Q: A tyrosine sits amid leucine, alanines and charged residues on a helix of the target, an IraD/Gp25-like domain-containing protein. The binder facing it is a 79-residue minibinder.

Target: MKGMDAKTGKALEEIDHLKQSIIDILTTPVNSRIMRRSYGSRLFELVDKPVNRDLTLEIYAATAEALGKFEMRFKLEKVKMTEVKEGKVTLDLEGLYVPSGKNIRFDGVVV

Starting binder: NDLSDEELAVAARRTFRRYIRIIKRGARGASRAIKRTLAEVFREEFEEELADRTDDKKTVRRFVRKYGRRAEREFAAVQ

Modelled complex:
Amino acid sequence: MKGMDAKTGKALEEIDHLKQSIIDILTTPVNSRIMRRSYGSRLFELVDKPVNRDLTLEIYAATAEALGKFEMRFKLEKVKMTEVKEGKVTLDLEGLYVPSGKNIRFDGVVV
Amino acid sequence: NDLSDEELAVAARRTFRRYIRIIKRGARGASRAIKRTLAEVFREEFEEELADRTDDKKTVRRFVRKYGRRAEREFAAVQ
């Protein structure tokens, strides 16, 4: 793996910022911010429900909705729920990072 | 343990209607890329649900193809 140079370091910072934004969007309940009531996701309503395929679909639909609305740098292409424990959901996300045109993956995103 | 062809067809149609109702919420206002992602999600989960009910993989793939195309049309139509 290449070490930190100016271009490589900047790209890593951008991807880290994107990951932080994705996590913030998915873990912020809608209506929980006074100045941005639509911001966030409805995943908080879903994580304490019994796990079945209907819940899986609801989680995927909620994830797609939230990221499509609030994170324009990332075009979600694949989402998979890998684990549900203790009222949290772990997701693997794959999509296009628009500024670079490259496919990227975020594995193990806990929401 | 395996459903008859007619029983599987009924299950496939019922599952399609249920999954469409759930997934279309994520398609409202969505880009074409997001709608394509939701169609792939539909196909994967629909296939798994039917595969739990029969070992006839050829028939499952046929229903996934049929209802996957219908799901794409449903999501494309969502504003």

How do they meet?

A: Structures and outcomes here are all computed rather than measured, with binding changes reflecting how a model judges each predicted interface. That tyrosine is target Y60, and V41 on the binder's second helix rests against it. Along that binder helix, I34 touches target L76, T37 hydrogen-bonds to the backbone of target E77, and E48, E49 and D52 form salt bridges with target R53. From the first helix, Y19, I22 and I23 gather around target L57, while R18 and R25 pair with target D54 and E58. Each candidate carries binder mutations and is compared with the parent, the best design so far.

Q: If the parent acquires Y19L/V41A, which way does binding move?

A: Downward, by prediction. Both smaller side chains keep their partners, target L57 and Y60. However, binder E48 loses its salt bridge to target R53, and binder E45 comes near the like-charged target D54. Thinner packing and poorer charge pairing may both contribute.

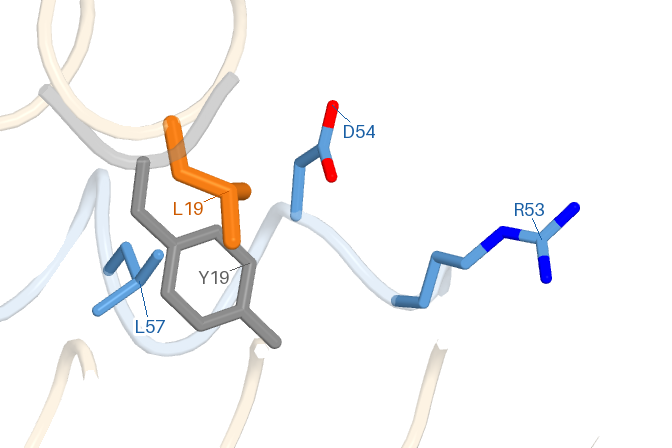
Y19L beside target R53, D54 and L57, with the old side chain gray, the new one orange and target residues blue. Here and below, any dashes link polar atoms that lie close in one sampled model; only those that persist from model to model count as bonds in the text.

Q: Does T37K/V41Y make the binder less effective?

A: Yes, it is predicted to be less effective. In the parent, T37 bonds to target E77 and V41 meets target Y60. With larger side chains at both positions, the model cannot place the binder reliably, so contacts offer no explanation.

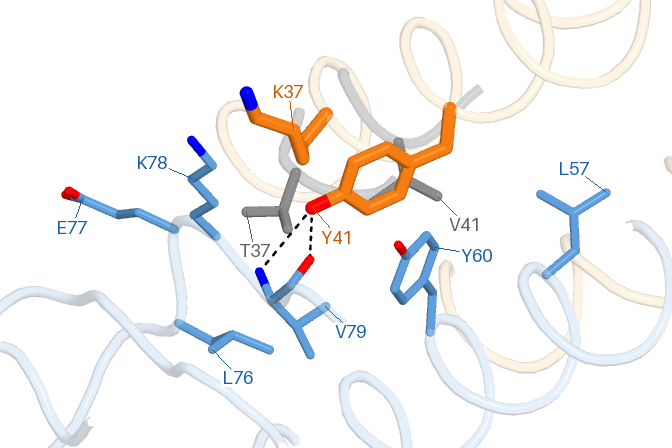
T37K/V41Y with target L57, Y60 and L76 through V79.

Q: Can E45V/D52N be regarded as beneficial?

A: No, it is computed to be detrimental. It removes two binder acids, one lying against target L57 and one paired with target R53. Lost attraction to that arginine is a possible cause, but the candidate's pose is too uncertain to tell.

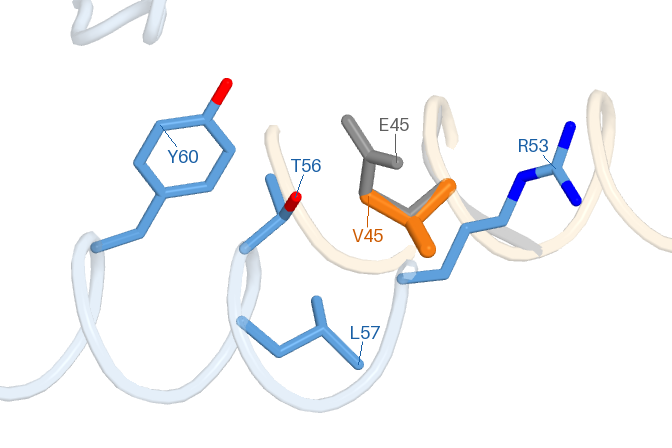
E45V laid onto the parent's pose, near target R53, T56, L57 and Y60.

Q: Would T37N be worth keeping?

A: Yes, predicted binding improves greatly, and this candidate becomes the parent. Where threonine bonds to the backbone of target E77, asparagine bonds to that of V79 and lies against K78. Binder S31 gains a hydrogen bond to the backbone of target L76, and binder I34 adds contacts with target E77 and K78, though binder I23 eases off target L57. The amide's longer reach seems to seat this whole stretch better along the target strand.

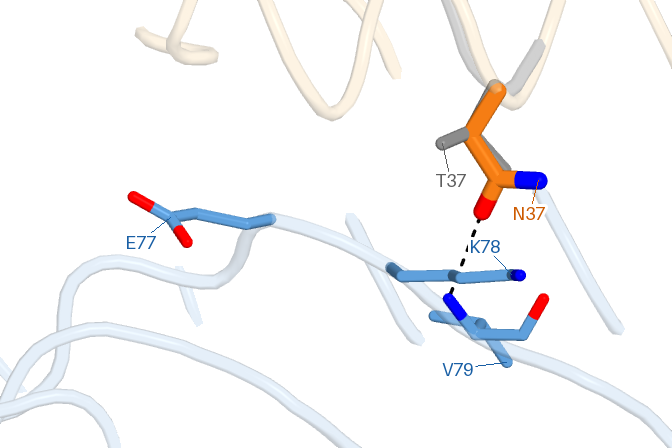
T37N with target E77, K78 and V79, the old binder laid onto the new pose.

Q: Suppose this parent takes on I22F. Where does binding go?

A: Sharply downward, the model predicts. Binder I22 nestles among target D54, L57 and E58, and with phenylalanine no dependable pose emerges. A rigid ring is probably too bulky for that spot.

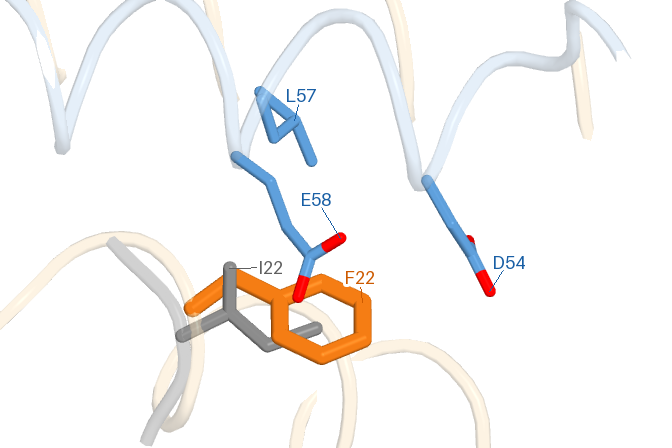
I22F among target D54, L57 and E58.

Q: Is the binder less effective with A33H/N37G?

A: Yes, far less, as modelled. Histidine keeps alanine's contact with target E77 and adds K75. Glycine only grazes target E77, giving up asparagine's hold on K78 and V79, and binder S31 and I34 lose strand contacts too. Removing the amide is the likely cause, although the pairing leaves that unproven.

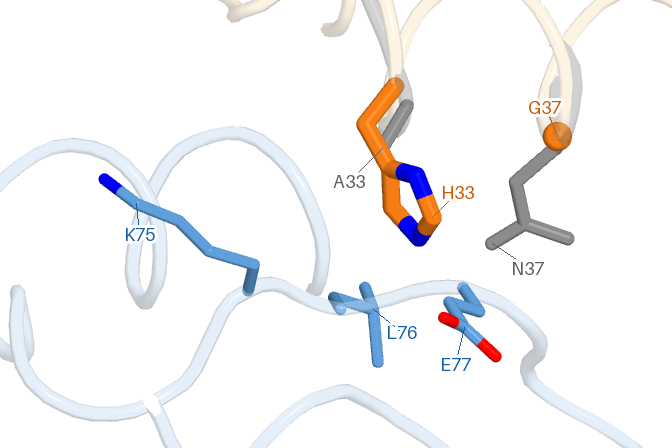
A33H/N37G with target K75, L76 and E77, the old binder laid onto the new pose.

Q: Does F42A benefit engagement of the target?

A: No, it is predicted to be highly detrimental. Binder F42 has no steady target contact, whereas alanine touches target L57. Other contacts appear as well, while binder E45 leaves target L57, so the contacts don't explain the drop. Perhaps the ring supports the binder's own helices.

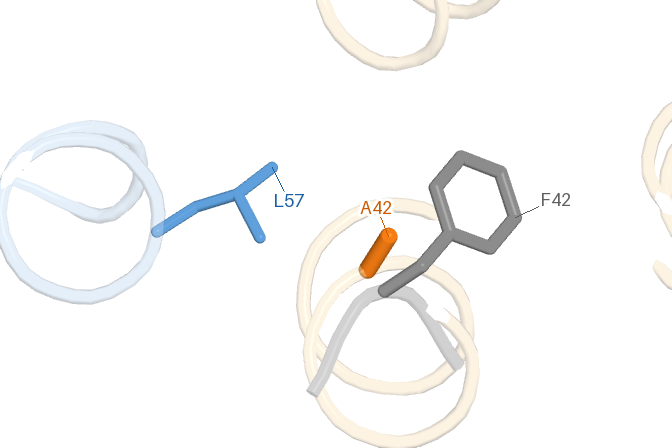
F42A beside target L57.

Q: If I22Y/S31I were adopted, would it deserve to stay?

A: No, computed binding declines steeply, and the pose is unresolved. Isoleucine cannot make serine's hydrogen bond to target L76, and tyrosine again puts a ring where I22 fits against target D54, L57 and E58. Either could be responsible.

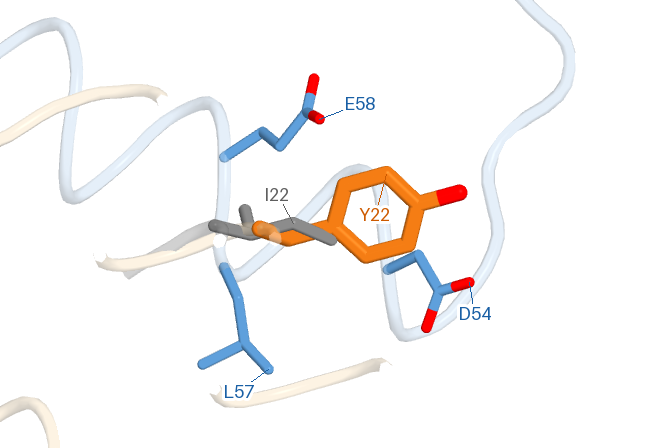
I22Y among target D54, L57 and E58.

Q: In which direction would I23A/E45D move binding?

A: Downward, according to the model. Binder A23 meets target L57, which I23 only brushes. Binder D45 trades glutamate's packing on target T56 and L57 for contact with D54 and a bond to the L57 backbone. Meanwhile, binder N37 leaves target K78 and binder E49 loses its bridge to target R53. These losses may outweigh new packing around target Y60 and A61.

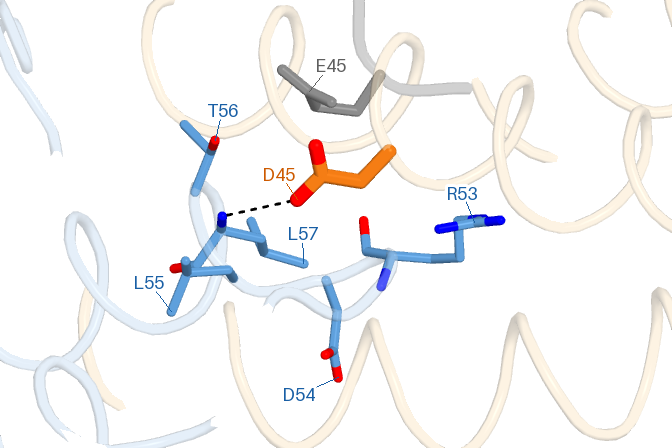
E45D alongside target R53 through L57.

Q: Does E45S render the binder less effective?

A: No, it is predicted to be about equally effective, and the parent stays. Glutamate lies against target T56 and L57, while serine hardly reaches R53 and L57. That packing appears dispensable.

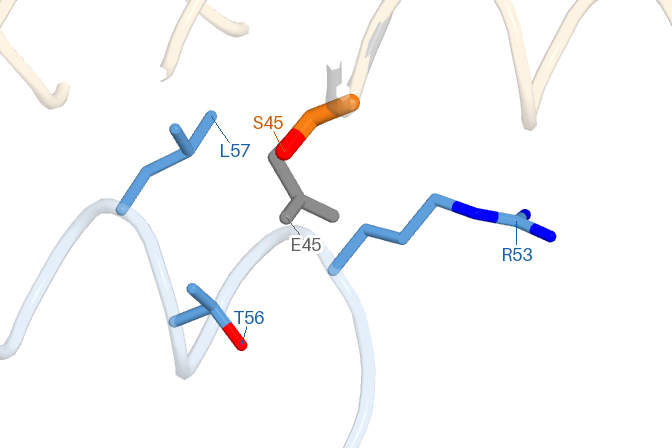
E45S near target R53, T56 and L57.

Q: Can S31T/V41P count as beneficial?

A: No, the modelled effect is detrimental. Proline still touches target Y60, but the binder shifts, position 31 loses its bond to target L76, and binder I34 leaves that residue too. Proline lacks the backbone hydrogen that helices rely on, so it may distort the second helix.

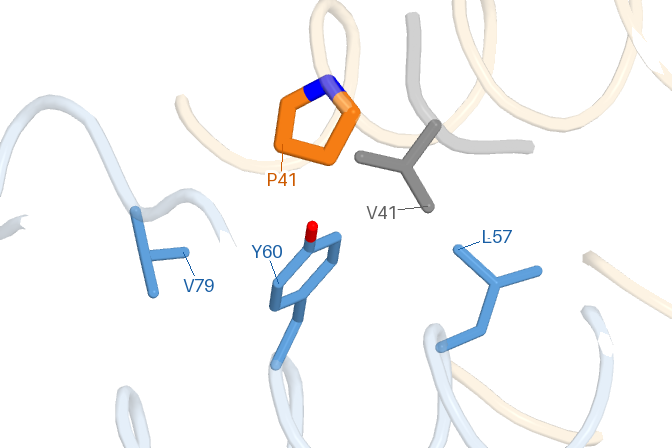
V41P with target L57, Y60 and V79.

Q: Is G26I/D52Y worth adopting?

A: No, predicted binding falls a long way, with no trustworthy pose. Binder G26 sits just within reach of target A61, A64 and E65, where isoleucine may not fit. Tyrosine also removes the charge that D52 offers target R53. The two effects cannot be separated here.

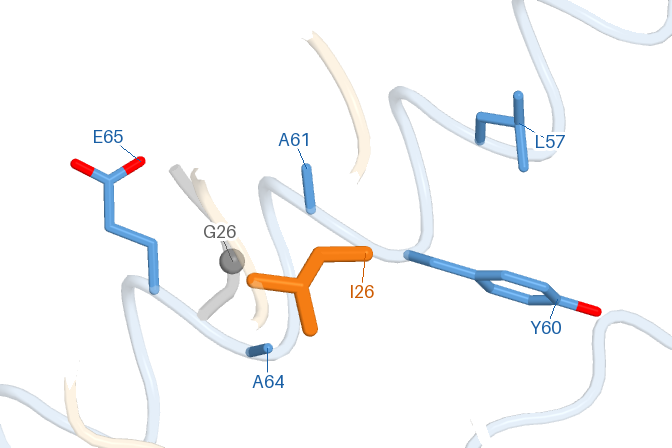
G26I facing target L57, Y60, A61, A64 and E65.

Q: If the parent acquires I34V, how does binding respond?

A: It is expected to drop sharply. Isoleucine spans target L76, E77 and K78, while valine, one carbon smaller, only skims A64 and L76. The bonds from binder S31 and N37 to the target backbone both vanish, suggesting that packing at position 34 holds its neighbors in place.

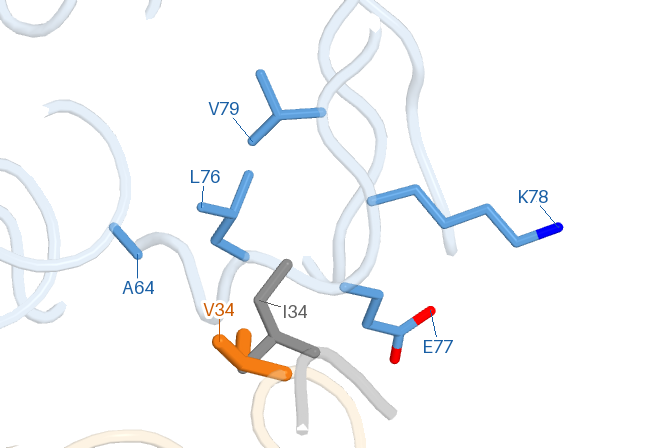
I34V with target A64 and L76 through V79.

Q: Does R18V/G26P leave the binder less effective?

A: Yes, much less by prediction, and the model settles on no clear placement. Valine cannot replace the salt bridge from R18 to target D54. Proline could disturb the first helix or crowd target A61, A64 and E65. Neither mutation can be singled out.

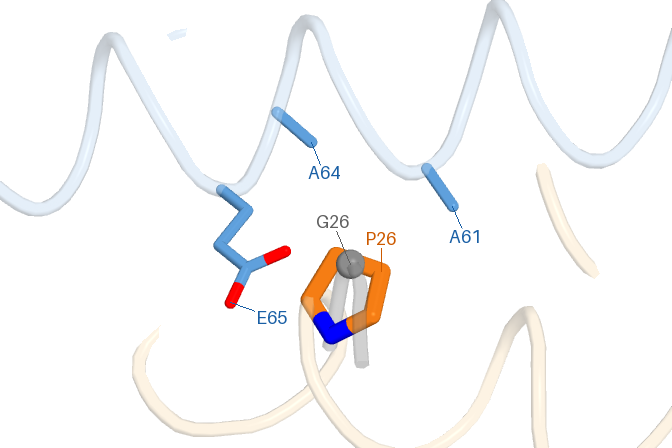
G26P facing target A61, A64 and E65.

Q: Is D52S beneficial for engagement?

A: No, it is computed to be inconsequential and is not carried forward. Serine gives up the salt bridge to target R53, and binder E48 loses its packing there. Binder E48 and E49 still supply negative charge nearby, which may make this acid redundant.

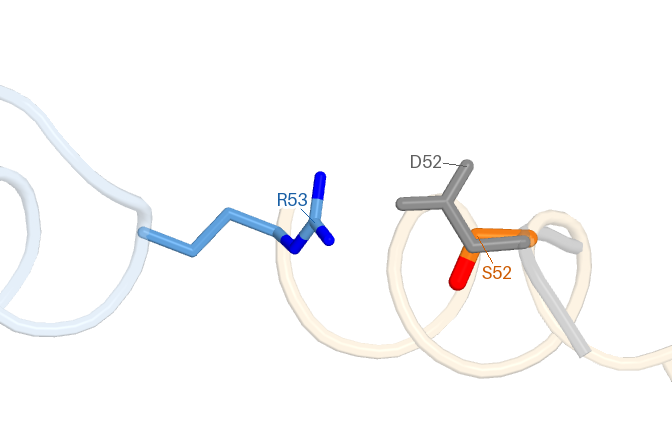
D52S beside target R53.

Q: Would S31W/E48W merit keeping?

A: No, modelled binding declines heavily. The tryptophans replace a serine bonded to target L76 and a glutamate paired with target R53. Large rings plausibly suit these polar sites poorly, but there is no reliable pose to confirm it.

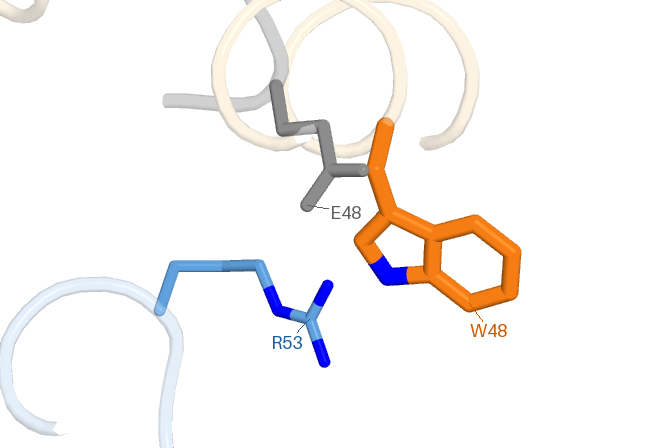
E48W beside target R53.

Q: Which way does binding go with I34M/L38F?

A: Upward, the model predicts, and this candidate becomes the parent. Methionine keeps isoleucine's contacts with target L76, E77 and K78. Where leucine only grazes target Y60, phenylalanine lies against Y60, A61 and A64. Binder I23 also returns to target L57, and binder R18 adds packing on target D54. The small alanines seem to leave room for a ring beside the tyrosine, though the credit belongs to the pair of mutations.

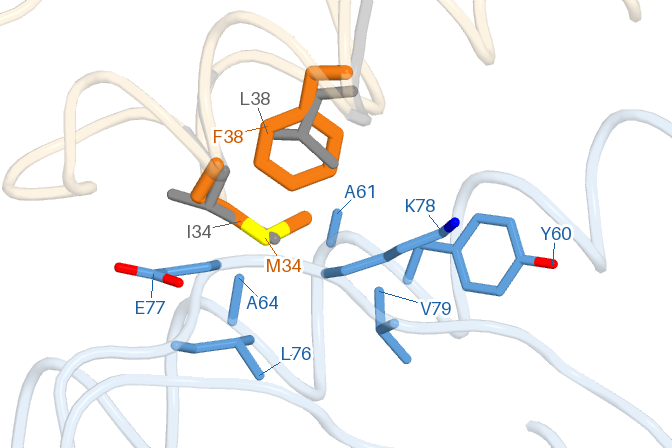
I34M/L38F with target Y60, A61, A64 and L76 through V79.

Q: Does V41W make this parent less effective?

A: Yes, it is predicted to be far less effective. Tryptophan keeps valine's contact with target Y60 and reaches V79. But binder F38 loses target Y60, binder M34 loses target K78, and binder N37 loses its bond to target V79. The large ring appears to displace its neighbors.

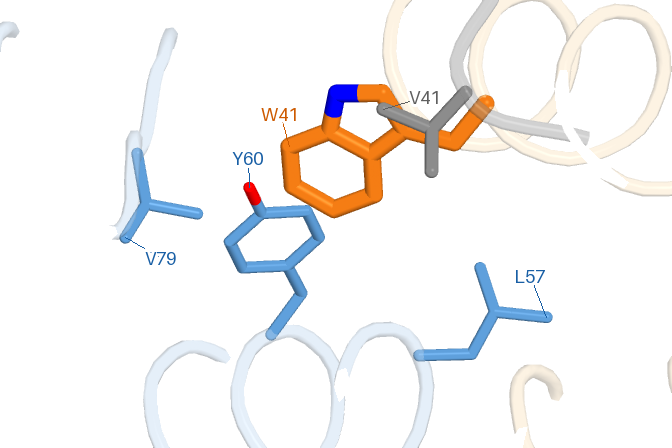
V41W with target L57, Y60 and V79.

Q: Can S31T alone be considered beneficial?

A: No, predicted binding is about level, so the parent stays. Threonine's hydroxyl preserves serine's bond to the backbone of target L76, and the side chain also touches K75. This points toward proline as the trouble in S31T/V41P, although that candidate has a different parent.

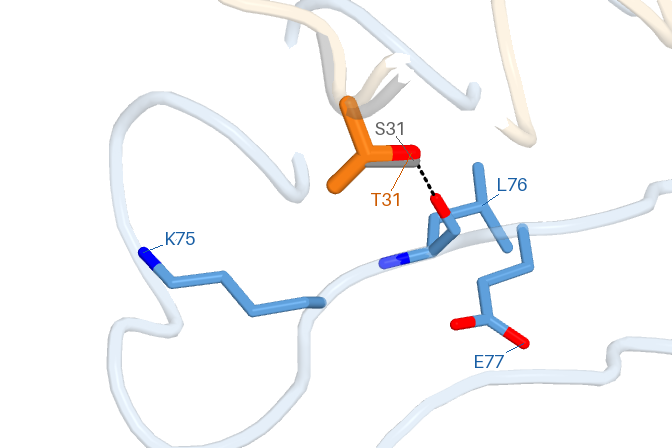
S31T near target K75, L76 and E77.

Q: Which design comes out best overall?

A: The one carrying I34M/N37 and F38 in its second helix, that is, the start plus I34M/T37N/L38F. It is predicted to bind far better than the start, with a confidently modelled interface.

Final binder: NDLSDEELAVAARRTFRRYIRIIKRGARGASRAMKRNFAEVFREEFEEELADRTDDKKTVRRFVRKYGRRAEREFAAVQ

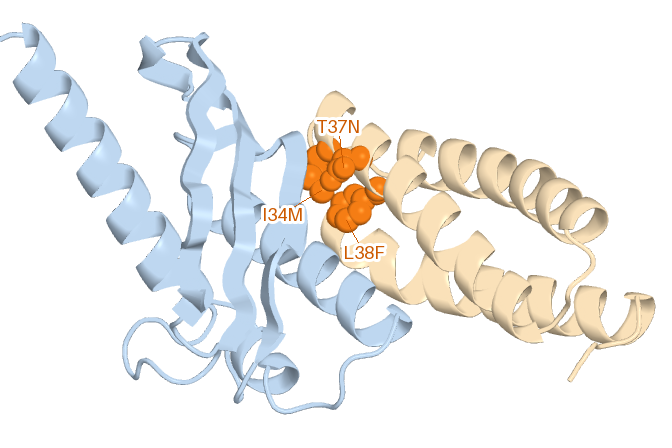
The whole final complex, with the target pale blue, the binder pale orange and the side chains changed by I34M/T37N/L38F as orange spheres.

Q: What does this target want from a binder?

A: The predictions favor holding its strand and helix together. Along the strand, they favor asparagine at binder position 37 to bond with the backbone of target V79, and serine or threonine at 31 for that of target L76. Position 34 does best with a hydrophobic side chain long enough to span target L76 through K78, such as isoleucine or methionine.

On the helix, they favor binder F38, in company with M34, over target Y60, A61 and A64, with a modest valine at 41 beside it. Binder I22 suits the surface around target L57, and binder F42 is worth retaining despite having no steady target contact. Binder R18 pairs with target D54 and binder acids surround target R53, though E45 or D52 can individually become serine at little predicted cost.

The predictions disfavor rings at binder positions 22 and 41, and shrinking 34 or 42. Less certainly, since the evidence comes from paired mutations, they also disfavor prolines in the helices, bulk at 26 or 31, and glycine at 37.